Researcher: The target is a Bacteroides protein, the WXG100 family type VII secretion target.

Target sequence: MAWGDPTSLKFDVSEISKMRTQIQNTSKDLASFKTTLLQEVENLKNNWKTPAGKKFTEEVDTDWAKQVDKYITIIDAVDELLEVAEKSYREVEEEVNKVSF

Starting binder: SDIAEKLIKYYGEQKKKVDEEIKKLRAEIEKSGGDDEDLKVNLAILIIIAFAINFLYLLAKPLKAAKNGDEELFEKLFKEEKKLMKEFEKFLS

Predicted starting complex, target first:
């Protein structure tokens, strides 16, 4: 008889999995957006050569690309933490399910 | 044809959805009297997702301003994006 019931928590394995899906989709969106942004910057370099255009393209190449990478790194770290939590809850569920008459 | 407008529409819709989920979760936490730590963890994760979506949304807007040649709007949107980055770093600290 288990002292702790995994279902006594406010969320279960399926809720953790849903949050992981949202986080993984956000990470993919950030990576895809970074690729799209860099491609548009290459196009703009040829067509927008004013001081503002030069500033924009330089800031994208240096500051914004690095900040997108920081967001991806943080979001992936959160997903890794949720992966550990999800595995732990699944292992408890598997042990409970193995108990039979 | 205009990738910036497609991105603004998409991330605008995603921002709206996440903001609604946050609103619902804050209401659930309030009903529980603020003692539900699992709900607070979920809220923190949703807030992180919301920061990322807002960042993507604010990146798409200056791209559109740049493509339209609107220098003044571009500089304004750039400042808003840098402010959001500072808020995110503060939230994480």
């Amino acid at each position: 008889m288990a002292w702790g019931d995994p279902t006594s928590l406010k969320f279960d394995v399926s809720e953790i999995s849903k949050m992981r899906t949202q986080i993984q989709n956000t990470s993919k969106d950030l990576a895809s957006f970074k690729t799209t942004l860099l491609q548009e910057v290459e196009n703009l370099k040829n067509n927008w050569k004013t001081p503002a255009g030069k500033k924009f393209t330089e800031e994208v190449d240096t500051d914004w690309a690095k900040q997108v990478d920081k967001y991806i790194t943080i979001i992936d770290a959160v997903d890794e933490l949720l992966e550990v939590a999800e595995k732990s809850y699944r292992e408890v569920e598997e042990e409970v399910n193995k108990v039979s008459f | 044809s205009d990738i910036a407008e497609k991105l603004i529409k998409y991330y605008g819709e995603q921002k709206k959805k996440v903001d609604e989920e946050i609103k619902k979760l804050r209401a659930e936490i309030e009903k529980s009297g603020g003692d539900d730590e699992d709900l607070k963890v979920n809220l923190a994760i949703l807030i992180i997702i919301a920061f990322a979506i807002n960042f993507l949304y604010l990146l798409a807007k200056p791209l559109k301003a740049a493509k339209n040649g609107d220098e003044e709007l571009f500089e304004k949107l750039f400042k808003e994006e840098k402010k959001l980055m500072k808020e995110f770093e503060k939230f994480l600290s």

Modeller: All structures and outcomes here are computational predictions, with no experimental check.

Researcher: The first trial puts p.Glu71Asn, p.Phe74Ile and p.Glu89Tyr into the binder's third helix. What happens?

Modeller: Predicted binding is reduced, so the starting design remains the parent, the best so far. Its Phe74 rests against target Trp48 and Phe56, while both glutamates only graze the target. The variant cannot be placed reliably, leaving the cause uncertain.

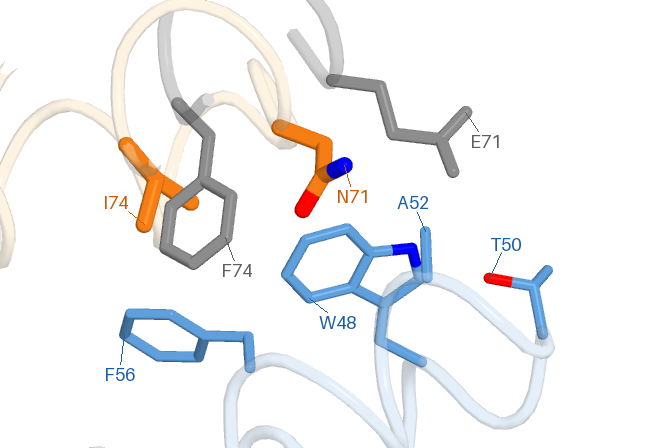
Binder p.Glu71Asn and p.Phe74Ile near target Trp48 and Phe56, with old side chains gray, new ones orange and target residues blue. Here and below, any dashes link polar atoms that lie close in one sampled model; the discussion ignores those that don't recur across predictions.

Researcher: What about p.Asn42Lys, p.Ala66Val and p.Met85Arg?

Modeller: This scores far above the parent and replaces it. Lys42 keeps the contacts with target Phe11 and Met19. Val66 meets target Ala52 and Phe56, where alanine met Trp48. Arg85 trades target Tyr71 for a salt bridge with Asp63. Added nonpolar bulk and charge pairing may both help.

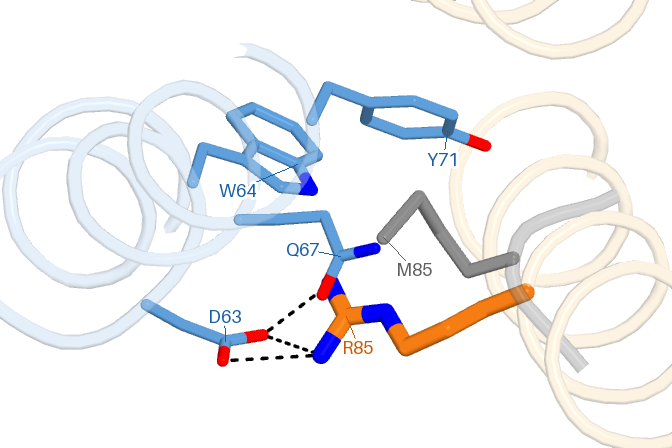
Binder p.Met85Arg near target Asp63, Gln67 and Tyr71.

Researcher: And p.Leu7Lys, p.Glu21Asp and p.Phe55Trp?

Modeller: Computed binding goes down sharply. Lys7 abandons target Phe33 for Thr36, and the shorter Asp21 loses a hydrogen bond to target Gln22. Trp55 keeps phenylalanine's partners, so the first helix's loosened hold may be responsible.

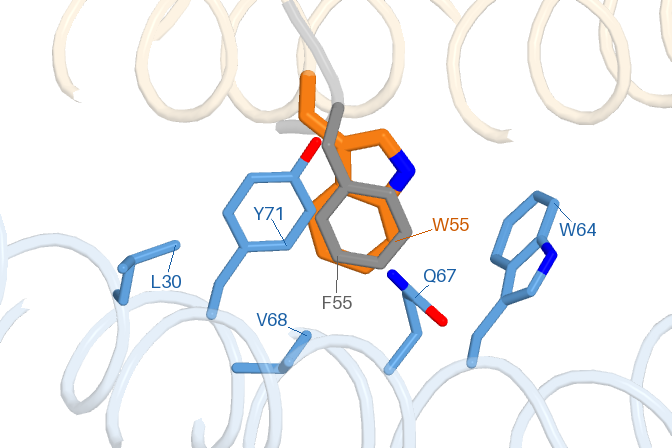
Binder p.Phe55Trp among target Gln67, Val68 and Tyr71.

Researcher: How do p.Lys67Arg, p.Glu81Gln and p.Phe88Leu fare?

Modeller: They score far below the parent. There, Lys67 pairs with target Glu40, Glu81 hydrogen-bonds to target Trp64, and Phe88 covers target Tyr71 and Ile74. The variant has no dependable binding arrangement to show which change matters.

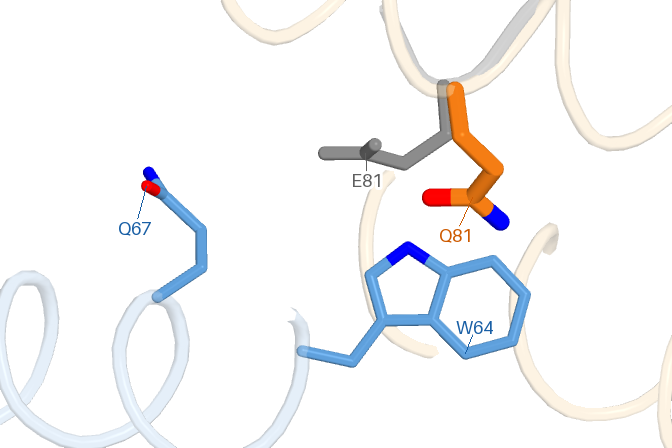
Binder p.Glu81Gln, overlaid on the parent's pose, near target Trp64 and Gln67.

Researcher: What comes of p.Tyr10Lys, p.Leu59Phe and p.Ala60Leu?

Modeller: The design is predicted to bind much worse. Lys10 gains a salt bridge with target Asp29, and Phe59 reaches more target residues but leaves Phe33. Leu60 still touches that ring, while binder Tyr11 loses it. Two enlarged neighbours may crowd this patch.

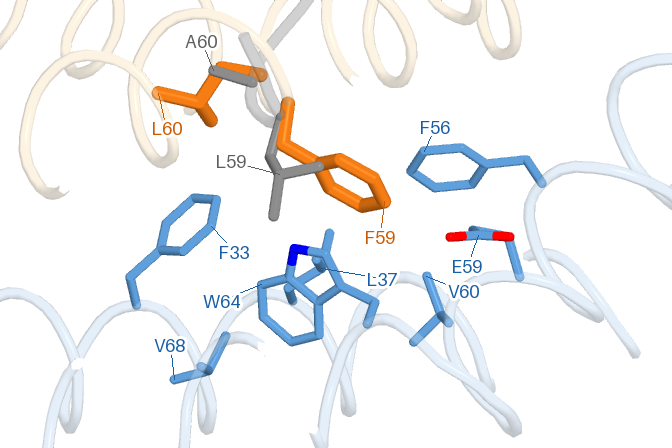
Binder p.Leu59Phe and p.Ala60Leu near target Phe33, Leu37 and Trp64.

Researcher: And p.Ile49Glu, p.Phe51Val and p.Phe55Asp, in the second helix?

Modeller: Together they are predicted to be harmful. Glu49 adds hydrogen bonds to target Gln22 and Thr26, and Val51 still meets target Tyr71. Asp55 hydrogen-bonds to target Trp64 and Tyr71 but loses Gln67 and Val68. The new bonds may not repay burying charges and removing rings.

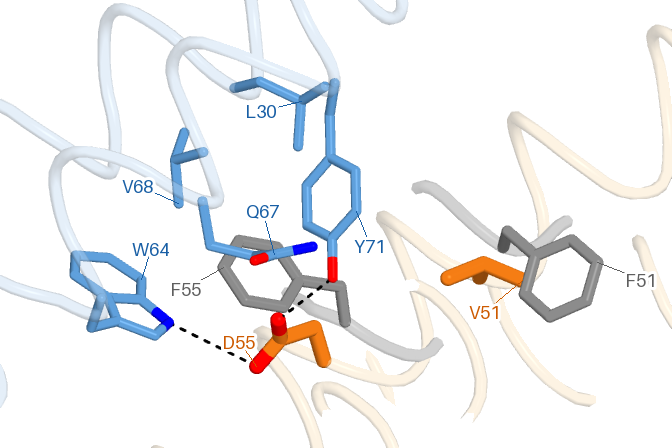
Binder p.Phe55Asp and p.Phe51Val near target Trp64, Val68 and Tyr71.

Researcher: What does p.Gln14Lys do alone?

Modeller: Predicted binding is improved, making this the parent. Gln14, in the first helix, has no lasting partner, whereas lysine forms a salt bridge with target Asp29, and binder Tyr10 gains a hydrogen bond there too. Complementing that acid probably explains the gain.

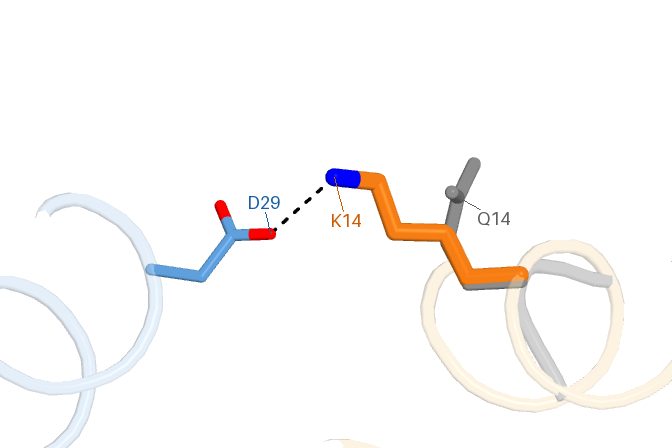
Binder p.Gln14Lys beside target Asp29.

Researcher: How about p.Asp36Ser, p.Asp38Pro and p.Phe74Tyr?

Modeller: Predicted binding is essentially unchanged, and a tie leaves the parent in place. Loop position 36 stays unengaged, and Pro38 loses target Phe11. Tyr74 retains target Lys55 and Phe56 and hydrogen-bonds to the Lys55 backbone, suggesting either ring serves.

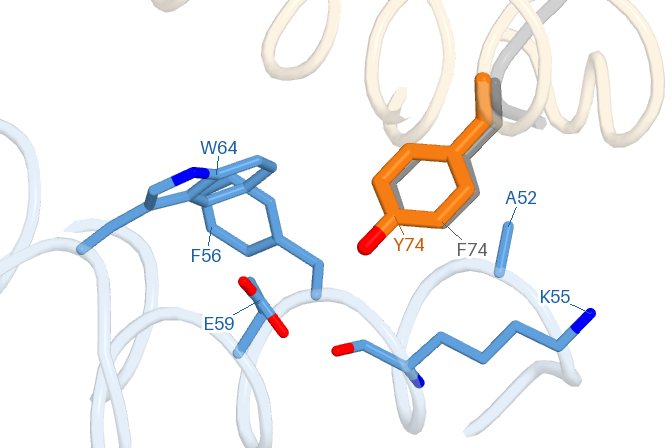
Binder p.Phe74Tyr near target Lys55, Phe56 and Trp64.

Researcher: And p.Ile3Val?

Modeller: It scores about level with the parent. Isoleucine skims target Thr36 and Glu40, while valine settles against Glu40, apparently a minor adjustment.

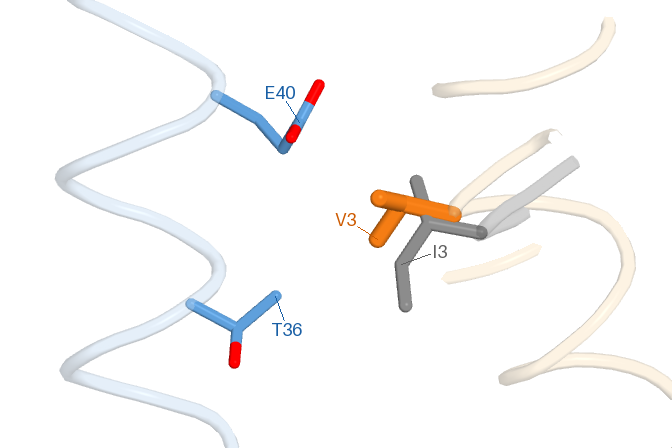
Binder p.Ile3Val near target Thr36 and Glu40.

Researcher: What about p.Glu75Asp?

Modeller: It is predicted to be harmless, without benefit. The shorter acid still makes the salt bridge with target Lys55.

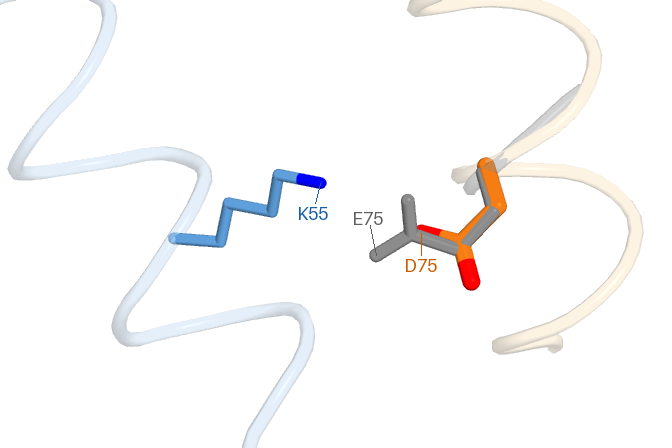
Binder p.Glu75Asp beside target Lys55.

Researcher: And p.Tyr10Lys by itself?

Modeller: Computed binding hardly moves. A salt bridge replaces the hydrogen bond to target Asp29, perhaps adding little beside binder Lys14. Although the parent differs, this points to positions 59 and 60 in the earlier trial containing Lys10.

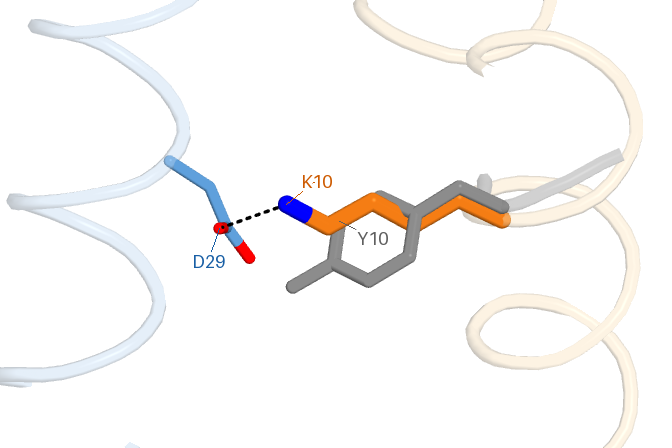
Binder p.Tyr10Lys beside target Asp29.

Researcher: What does p.Phe51Leu do?

Modeller: It scores below the parent. Both side chains only brush target Tyr71, so the contacts offer little explanation. The ring might support the binder's own fold.

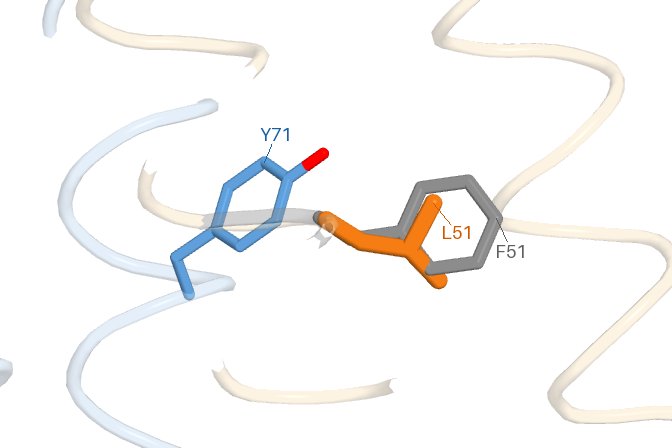
Binder p.Phe51Leu beside target Tyr71.

Researcher: How do p.Tyr11Phe, p.Ile49Leu and p.Leu59Ser fare?

Modeller: Predicted binding stays about the same. Phe11 keeps target Asp29 and Phe33 without a hydroxyl, and Leu49 adds target Thr26 to Gln22 and Ile23. Ser59 retains target Phe33 and Trp64, hydrogen-bonding to the latter, so a small residue seems acceptable there.

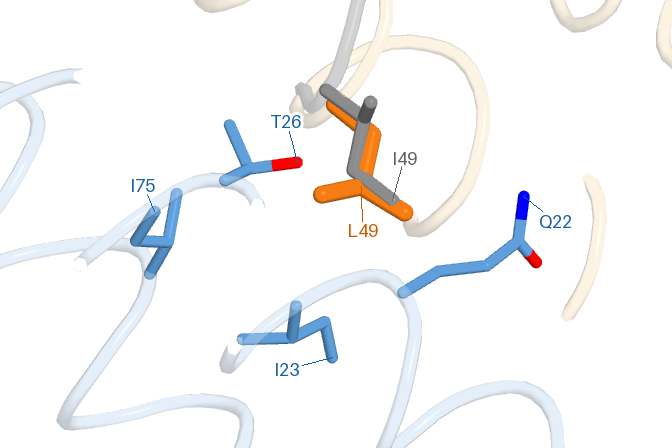
Binder p.Ile49Leu near target Gln22, Ile23 and Thr26.

Researcher: And p.Lys42Met, p.Leu59Val and p.Arg85Asn?

Modeller: The variant roughly ties with the parent. Met42 and Asn85 give up salt bridges to target Glu15 and Asp63, respectively. Met42 gains target Phe11 and Val59 gains target Leu37, so nonpolar contact may compensate.

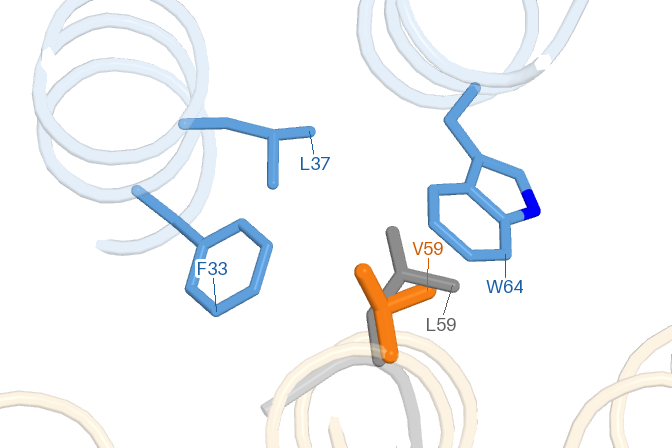
Binder p.Leu59Val among target Phe33, Leu37 and Trp64.

Researcher: What about p.Leu56Met, p.Leu59Val and p.Glu71Asp?

Modeller: Computed binding goes up, and all three carry forward. Flexible Met56 keeps target Asp29, Leu30 and Phe33, while Val59 again adds target Leu37. Asp71 loses hydrogen bonds to target Thr50 and Ala52. A better fit around Phe33 is plausible, but no mutation is isolated.

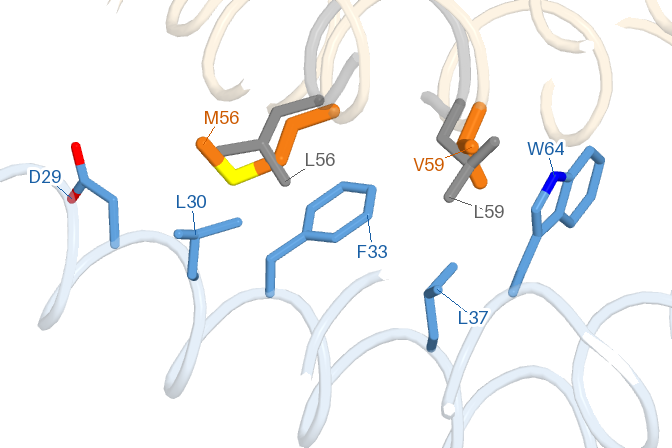
Binder p.Leu59Val and p.Leu56Met near target Leu30, Phe33 and Leu37.

Researcher: And p.Asp71Ser?

Modeller: It is predicted to be neutral. Aspartate only grazes target Pro51 and Ala52, and serine just Ala52, so there seems little to lose.

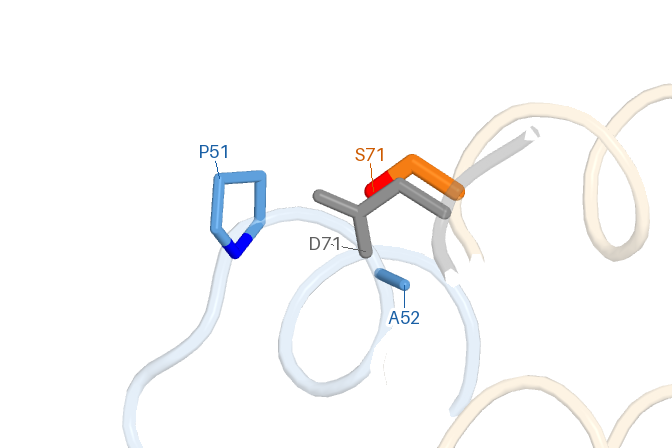
Binder p.Asp71Ser near target Pro51 and Ala52.

Researcher: What comes of p.Tyr10Glu, p.Phe78Tyr and p.Phe88Val?

Modeller: Predicted binding is about unchanged. Tyr78 preserves contact with target Lys55, Glu59 and Trp64. Yet Glu10 puts a like charge beside target Asp29, and Val88 loses target Ile74. The contacts do not explain this tolerance.

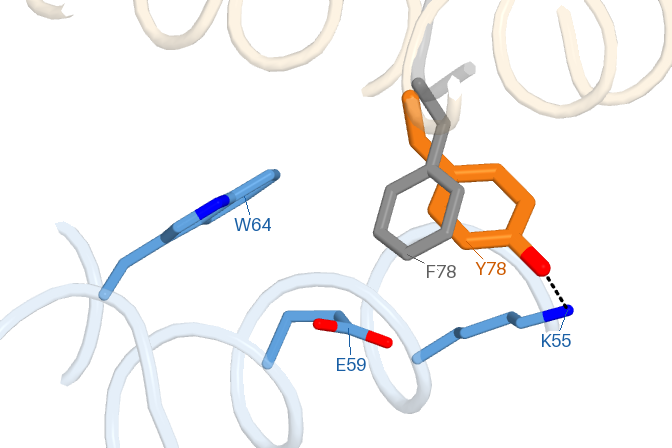
Binder p.Phe78Tyr near target Lys55, Glu59 and Trp64.

Researcher: How about p.Tyr10Met, p.Glu21Asp and p.Phe88Trp?

Modeller: This scores much like the parent. Met10 and Asp21 drop hydrogen bonds to target Asp29 and Gln22, while Trp88 covers target Tyr71 and Ile74 as phenylalanine does. Those bonds appear dispensable, which casts suspicion on Lys7 or Trp55 in the earlier trial with Asp21.

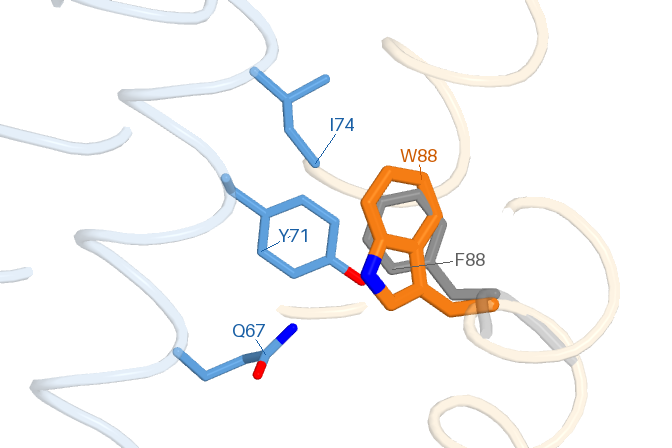
Binder p.Phe88Trp near target Tyr71 and Ile74.

Researcher: And p.Asp38Asn, p.Phe74Gly and p.Glu81Asp?

Modeller: Predicted binding is greatly reduced. Asn38 keeps target Lys10 and Phe11, but Gly74 loses target Ala52, Lys55 and Phe56, and Asp81 loses the hydrogen bond to target Trp64. Either loss could matter, and glycine may also destabilize the helix.

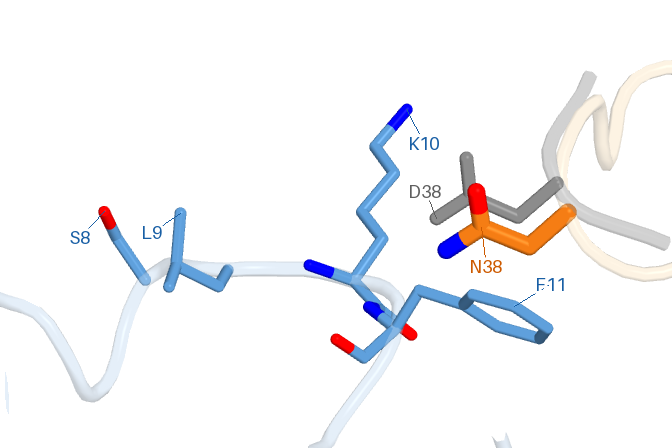
Binder p.Asp38Asn near target Lys10 and Phe11.

Researcher: Which design is best overall?

Modeller: The one carrying p.Gln14Lys, p.Asn42Lys, p.Leu56Met, p.Leu59Val, p.Ala66Val, p.Glu71Asp and p.Met85Arg. It is predicted to bind far better than the start, with a confidently modelled interface.

Final binder: SDIAEKLIKYYGEKKKKVDEEIKKLRAEIEKSGGDDEDLKVKLAILIIIAFAINFMYLVAKPLKAVKNGDDELFEKLFKEEKKLRKEFEKFLS

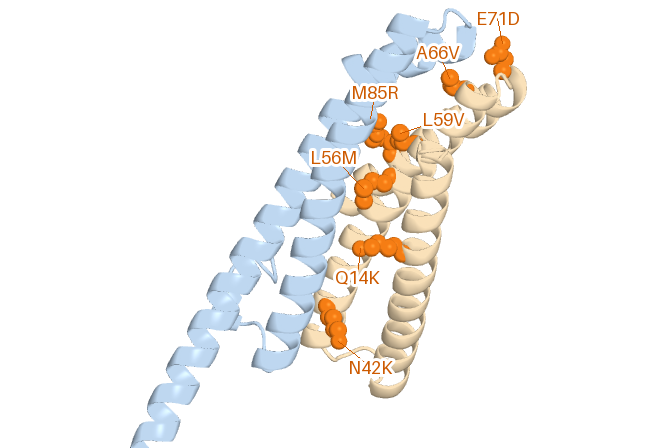
The final complex, with the target pale blue, the binder pale orange and side chains differing from the start as orange spheres.

Researcher: What does this target want from a binder?

Modeller: The predictions favor a nonpolar second-helix face, with Phe55, Met56, Val59 and Val66 covering target Leu30, Phe33, Leu37, Phe56, Trp64 and Tyr71. They favor keeping binder Phe51 and probably Leu7, Glu81 and an aromatic ring at 74, though those three are judged only from combined mutations.

Around that face, they favor complementary charges, most clearly binder Lys14 against target Asp29. Binder Lys42 and Arg85 also pair with acids but appear replaceable, and positions 10 and 88 accept varied side chains in some combinations.

They argue against extra bulk at binder positions 59 and 60 together, charge at 7 or 55, and shrinking the rings at 51 or 74, even when new contacts appear.